# Side-chain swaps in a nanobody against a Xanthobacter RelE/ParE toxin

The starting design is a 115-residue nanobody set against a type II toxin-antitoxin system RelE/ParE family toxin from Xanthobacter. All structures and outcomes here come from computed models assessed at the interface, and nothing is measured.

Target sequence: MSFRLRATARRNIETIDAYLRAESPAAAVRTASRFLSTFERLSLFPYSGEPSSRPGVRVTAVPGTRYIVTYRVLPTRDVEVIAVIHSAQNRKT

Starting nanobody: QVQLVESGGGLVQAGGSLRLSCAASGFALSIVHAYWYRQAPGKEREWVAAISKSGDITEYADSVKGRFTISRDNAKNTVYLQMNSLKPEDTAVYYCYVRLGSDYWGQGTQVTVSA

Computed backbone of the complex, before any changes:
Amino acid sequence: MSFRLRATARRNIETIDAYLRAESPAAAVRTASRFLSTFERLSLFPYSGEPSSRPGVRVTAVPGTRYIVTYRVLPTRDVEVIAVIHSAQNRKT
Amino acid sequence: QVQLVESGGGLVQAGGSLRLSCAASGFALSIVHAYWYRQAPGKEREWVAAISKSGDITEYADSVKGRFTISRDNAKNTVYLQMNSLKPEDTAVYYCYVRLGSDYWGQGTQVTVSA
């Protein structure tokens, strides 16, 4: 079982990294590490995130950050990471 | 006729311990990963812990790491959640969950932790 990032998720991560490096290089490193740890957990336990209002899309928090991950479980049981967004952006759904 | 039935909830003082059980029927737990979730009133349901089919890999939410232990006994077709050093913020209805083609949830068991 593995994970892959959709192009939008890669762009989200790049934008977040650039923003954090301008604020604090140490925070950028910690946040990148927490994203990776979260993706690895999802590859082991694809259903540890919560169902969302969108069919087939699940969400999980990235511990120690204000970000959440949206993702889906593919028919192969691999995880596709759809987006990494600020938790305030997810509350509308 | 897939069913999950939680038990072991109750009222406990902060610092205390409880052990939750999730008994499965209609399928063998050995073929699925198993999960515990919880939901406090007025809050979103949150993931607490997960255990692999074989039981050799576990993961925990940061809020419970070091205090909670998930385990399974496939011979009894049961998953457990040992909860130690309980805090008032652990107060919730606790649900077990599996994915077996479809999502299956237990009915939940209430855990209440008083100060």

Numbering runs sequentially along each chain, without an antibody scheme.

The nanobody sits over a target loop containing Phe45, Tyr47, Ser48 and Gly49. Binder residues His33, Tyr35, Ala50, Ser52, Ile57 and Glu59 surround the target's Phe45, while binder Tyr35, Tyr97 and Arg99 lie against its Tyr47. From the framework, Tyr37 hydrogen-bonds to the loop's backbone, Trp47 rests on target Arg41 and Ser48, and Asp62 meets target Pro63.

Every swap is made in the binder, and each variant is compared with the baseline, the best design up to that point.

## Tyr35→His and Ile57→Leu

The predicted binding call for Tyr35→His with Ile57→Leu is a loss. In the baseline, Tyr35 spans the target's Phe45, Tyr47 and Ser48, and Ile57 covers its Leu44 and Phe45. The variant has no reliable placement. A smaller ring and a differently branched chain could each loosen the fit, but their effects can't be separated.

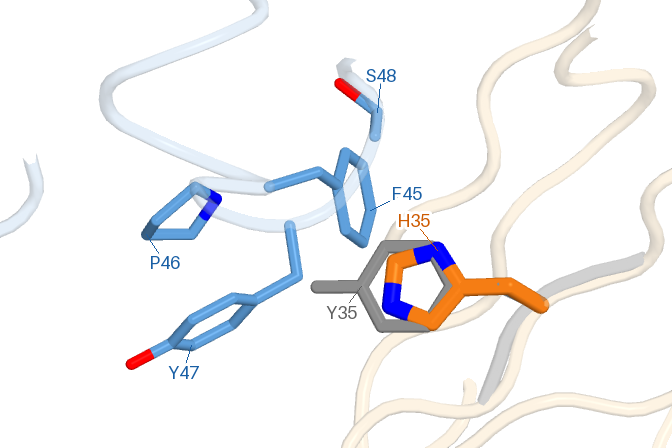
Tyr35→His near target Phe45, Tyr47 and Ser48, with the variant laid onto the earlier pose (old side chain gray, new one orange, target residues blue). Throughout, dashed lines are the polar contacts of just the one model drawn; the text follows the consensus of the predictions, so the two can differ.

## Ile51→Val

With Ile51→Val in CDR2, the binder is predicted to bind more strongly than the baseline. Both isoleucine and the slightly smaller valine only graze the target's Phe45, so the contacts don't explain the gain. Val51 is carried forward.

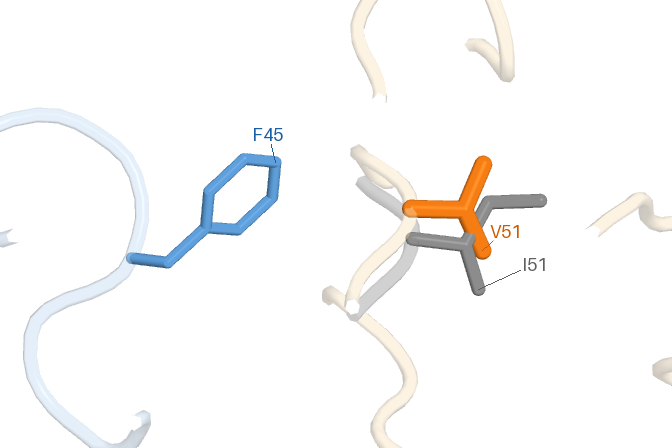
Ile51→Val beside target Phe45.

## Ala50→Leu

If Ala50→Leu is made, the binder is expected to bind far worse. The methyl group of Ala50 sits directly against the target's Phe45, and with leucine the model can't settle on a pose. There is probably little spare room beside that ring. Ala50 stays.

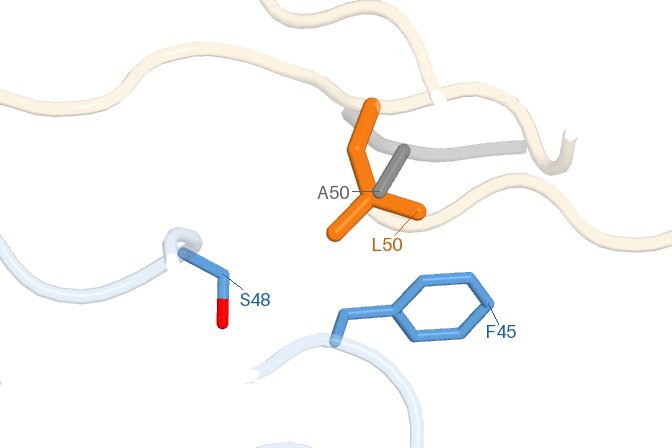
Ala50→Leu with target Phe45 and Ser48.

## Ile57→Tyr

Basically, Ile57→Tyr pushes predicted binding downward. Isoleucine lays a compact, branched hydrocarbon over the target's Leu44 and Phe45, whereas the tyrosine variant docks without any certainty. A long, flat ring may simply be the wrong shape for this spot, so the baseline keeps Ile57.

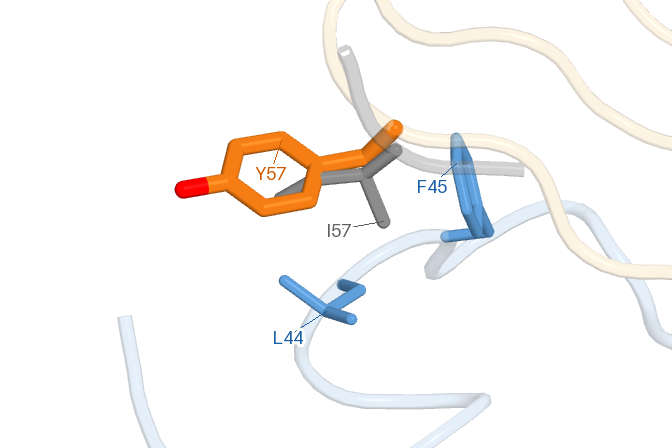
Ile57→Tyr next to target Leu44 and Phe45.

## Glu59→Lys

Honestly, the Glu59→Lys variant looks like an improvement in the model. This CDR2 position leans on the target's Arg41 and Phe45 both before and after, and binder Tyr37 picks up a contact with target Glu50.

Charge alone would suggest the opposite result next to an arginine, but Glu59 shows no salt bridge there to lose. Lysine's long hydrocarbon stem may suit the surface better. Lys59 joins the baseline.

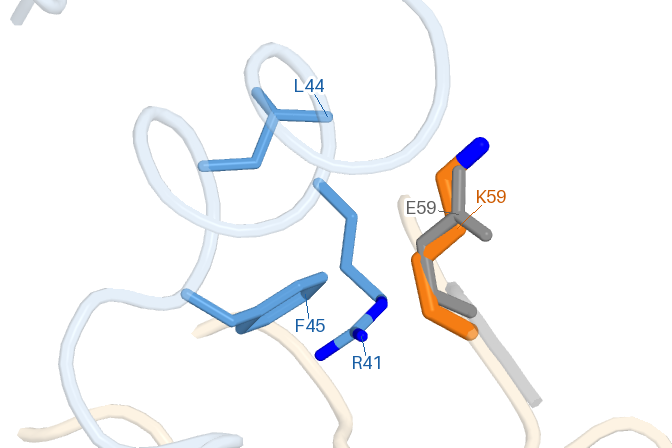
Glu59→Lys with target Arg41, Leu44 and Phe45.

## Arg99→Phe

It seems that Arg99→Phe, placed in the baseline's CDR3, is unfavorable to predicted binding. Phenylalanine keeps arginine's contact with the target's Tyr47 and also reaches its Arg77, but binder Tyr37 loses touch with target Glu50. The new contact may come at the expense of the fit elsewhere. Arg99 remains.

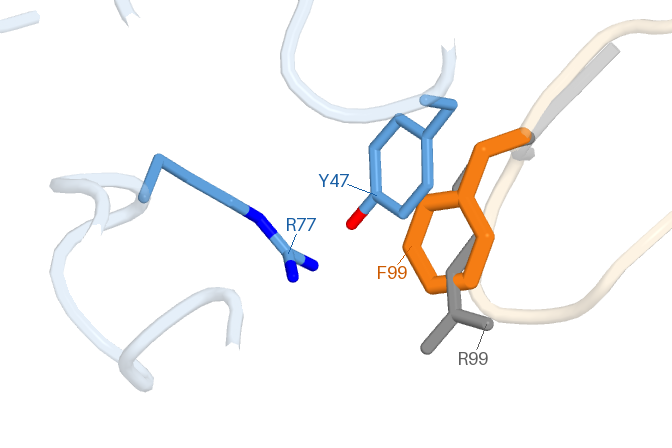
Arg99→Phe with target Tyr47 and Arg77.

## Ala50→Val and Val51→Ile

The computed call for Ala50→Val with Val51→Ile is a large loss. Position 50 still meets the target's Phe45 and position 51 still only brushes it, so the contacts reveal little. Crowding by valine would fit the Leu50 result, but this variant also undoes the earlier gain at 51, and neither swap can take all the blame. Both are dropped.

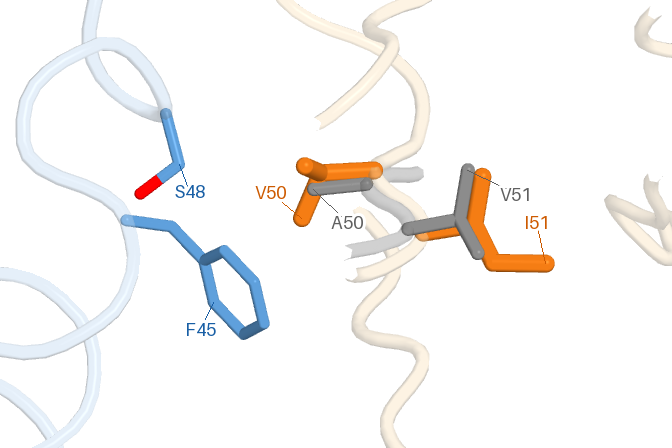
Ala50→Val and Val51→Ile near target Phe45 and Ser48.

## Tyr97→Arg

The Tyr97→Arg variant is modelled as binding more weakly than the baseline. Tyrosine in this CDR3 position lies against the target's Tyr47. Arginine instead hydrogen-bonds to that residue's backbone and brings a positive charge close to target Arg58.

The whole pose shifts. Binder Arg45 and Lys59 form salt bridges with target Glu50 and Glu40, respectively, and binder Tyr37 bonds to the backbone of target Ser48. However, binder Tyr35 and Tyr37 both lose their hydrogen bonds to the target's Tyr47 backbone, and Tyr35 no longer rests against that residue. The new pairings apparently don't make up for the disturbed grip on the loop, and Tyr97 stays.

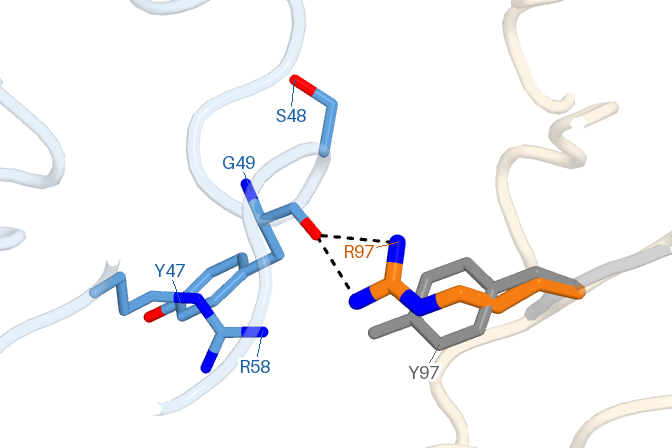
Tyr97→Arg with target Tyr47, Ser48, Gly49 and Arg58, the old binder laid onto the new pose.

## His33→Leu

If His33→Leu is made in CDR1, the prediction is for worse binding. Leucine touches the target's Phe45 just as histidine does, so no lost contact accounts for the drop. One possibility is that this edge of the site prefers a side chain with polar atoms. The swap is not kept.

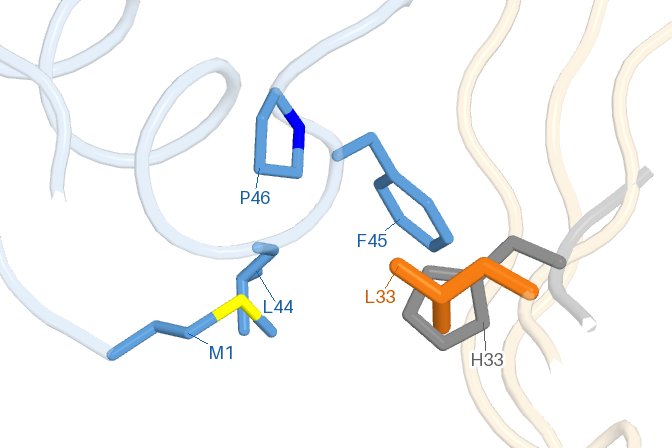
His33→Leu among target Met1, Leu44, Phe45 and Pro46.

## Tyr35→Arg and Ser52→Met

Together, Tyr35→Arg and Ser52→Met push predicted binding sharply downward. The baseline's Tyr35 contacts the target's Phe45, Tyr47 and Ser48 and hydrogen-bonds to the Tyr47 backbone, while little Ser52 tucks against Phe45. The variant finds no dependable docking position. Losing the ring could be responsible, as could squeezing in methionine, and neither is retained.

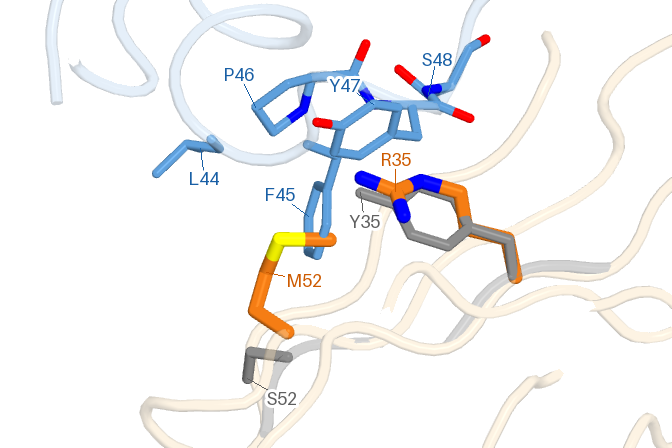
Tyr35→Arg and Ser52→Met along target Leu44 to Ser48, with the variant laid onto the earlier pose.

## Tyr97→Phe

In the model, Tyr97→Phe looks like a step backward. The ring still meets the target's Tyr47, but binder Tyr37 loses its contact with target Glu50. Since only a hydroxyl is removed, that group probably helps seat this part of the binder, although the contacts here don't show how. Tyr97 is retained.

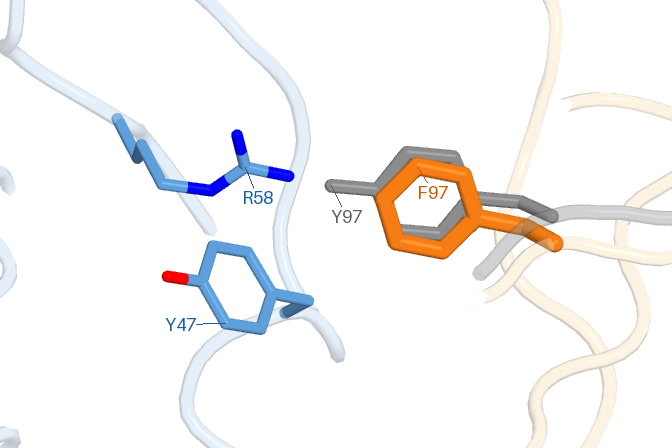
Tyr97→Phe with target Tyr47 and Arg58.

## Arg99→Ile

It seems that Arg99→Ile is strongly unfavorable to computed binding. Arginine lies along the target's Tyr47, and with isoleucine the binder's placement becomes uncertain. That leaves no trustworthy contacts from which to read a cause, and the baseline is unchanged.

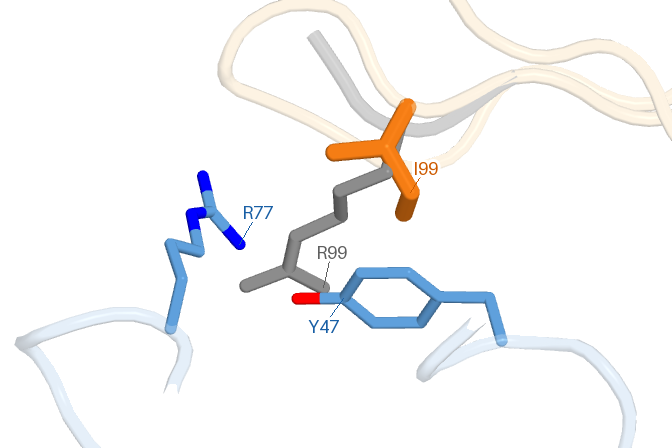
Arg99→Ile near target Tyr47 and Arg77.

## Arg99→Tyr

The predicted call for Arg99→Tyr is a large loss. Arginine's contact with the target's Tyr47 again gives way to an unresolved pose. Taken with the phenylalanine variant, this suggests that a bulky ring fits poorly here, however appealing aromatic stacking sounds. The swap is discarded.

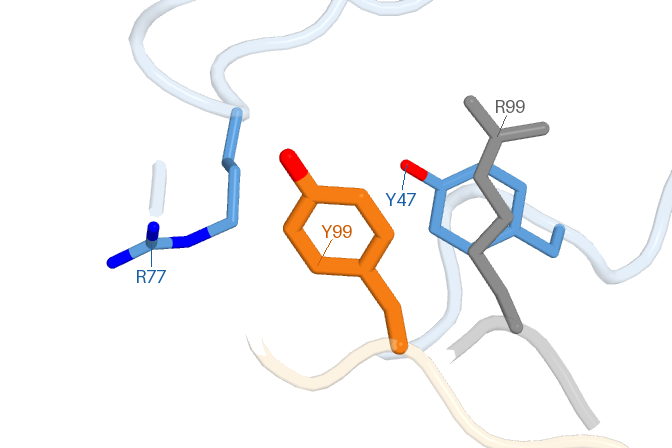
Arg99→Tyr near target Tyr47 and Arg77.

## Ile57→Val and Lys59→Glu

With Ile57→Val and Lys59→Glu, the binder is expected to bind far more weakly than the baseline. Both original residues touch the target's Phe45, with Lys59 also reaching its Arg41, and the variant has no convincing pose.

Restoring Glu59 gives up an earlier gain. Still, the previous baseline holds a pose with Glu59 and differs from this variant only at 57, so shortening isoleucine probably contributes too. Neither swap is kept.

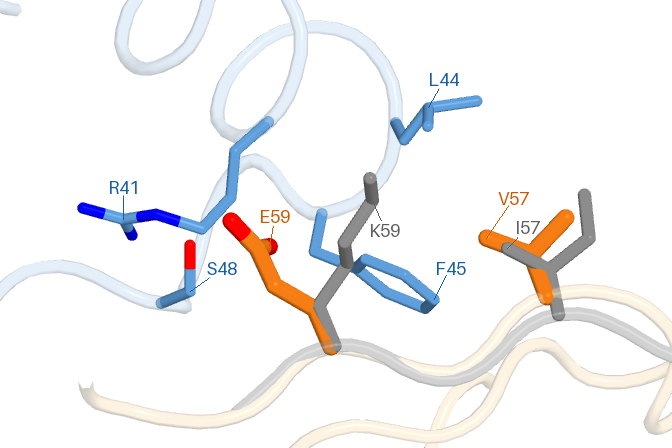
Ile57→Val and Lys59→Glu with target Arg41, Leu44, Phe45 and Ser48, the variant laid onto the earlier pose.

## His33→Gln

If His33→Gln is made, the binder is predicted to bind better. Glutamine preserves the contact with the target's Phe45 and adds hydrogen bonds to its Leu44 backbone and to its Arg77. A flexible amide plausibly reaches partners that histidine misses and leucine cannot bond with. The gain comes even though binder Arg99 now sits near the like-charged target Arg58. Gln33 is carried forward.

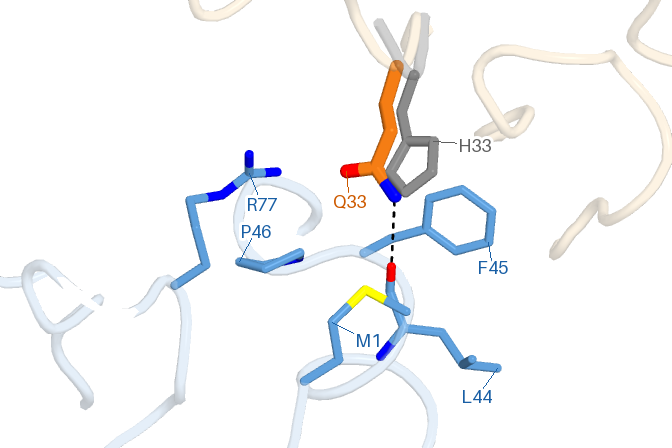
His33→Gln with target Leu44, Phe45 and Arg77.

## Ala28→Thr and Arg99→Val

Basically, Ala28→Thr with Arg99→Val moves predicted binding upward. Position 28 in CDR1 has no steady target contact either way. Val99 keeps the contact with the target's Tyr47 and removes the positive charge near its Arg58. Meanwhile, binder Tyr97 comes off target Tyr47, and binder Asp103 loses a salt bridge with target Arg58.

Relief of repulsion is plausible, but it can't be the whole story for position 99, since the equally uncharged isoleucine, phenylalanine and tyrosine all lose. Valine's smaller size may matter, as may the presence of Gln33 or Thr28. The swaps are kept as a pair, with the credit unresolved.

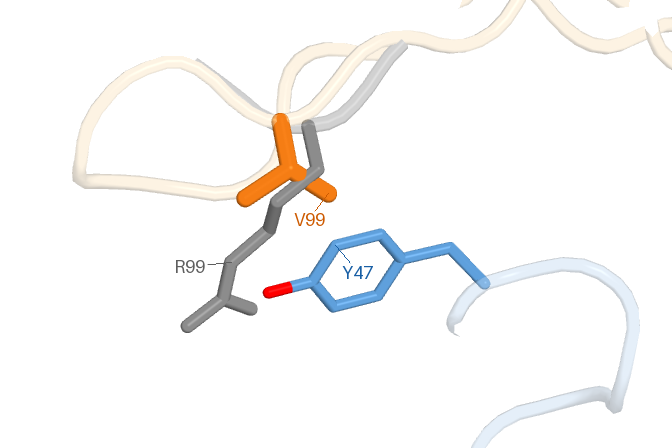
Arg99→Val beside target Tyr47.

## The resulting design

The best design overall carries Ala28→Thr, His33→Gln, Ile51→Val, Glu59→Lys and Arg99→Val. It is predicted to bind far better than the start, with a confidently modelled interface.

Final nanobody: QVQLVESGGGLVQAGGSLRLSCAASGFTLSIVQAYWYRQAPGKEREWVAAVSKSGDITKYADSVKGRFTISRDNAKNTVYLQMNSLKPEDTAVYYCYVVLGSDYWGQGTQVTVSA

In this model, binder Tyr97 hydrogen-bonds to target Arg58 and binder Trp105 rests on target Pro51. Gln33 keeps its bond to the target's Leu44 backbone, though the one to Arg77 no longer appears, and the binder's Lys53 sits near that arginine's like charge.

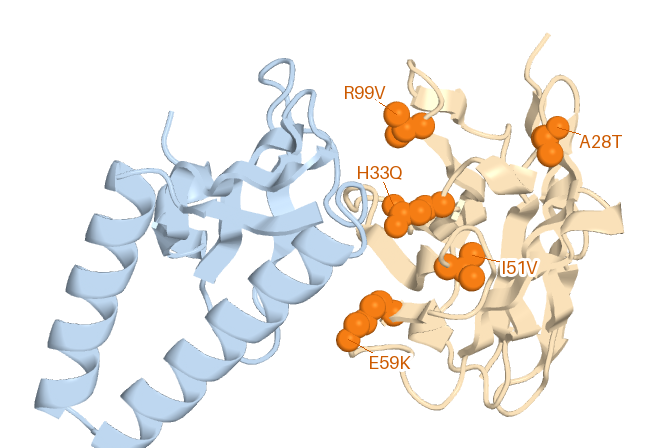
The whole final complex, with the target pale blue, the binder pale orange and side chains that differ from the start as orange spheres.

## What this target wants from a binder

The predictions favor a close fit around the target's Phe45. On the binder, that means small Ala50, isoleucine at 57, lysine over glutamate at 59, and a polar Gln33 that can reach the target's backbone. Valine is preferred at 51 for reasons the contacts leave open. Ser52 also lines this patch, though it is only ever swapped alongside Tyr35.

Along the target's Tyr47 to Glu50, the models favor keeping binder Tyr35 and Tyr37, which combine ring contacts with backbone hydrogen bonds. Framework Trp47 supports them against target Arg41 and Ser48. Binder position 97 does best as tyrosine, hydroxyl included, and 99 as valine, at least in the company of Thr28 and Gln33.

The predictions argue against extra bulk at 50, reshaping Ile57, leucine at 33, arginine or phenylalanine at 97, and isoleucine or an aromatic ring at 99. They also discourage giving up hydrogen bonds to the target's loop backbone in exchange for salt bridges elsewhere.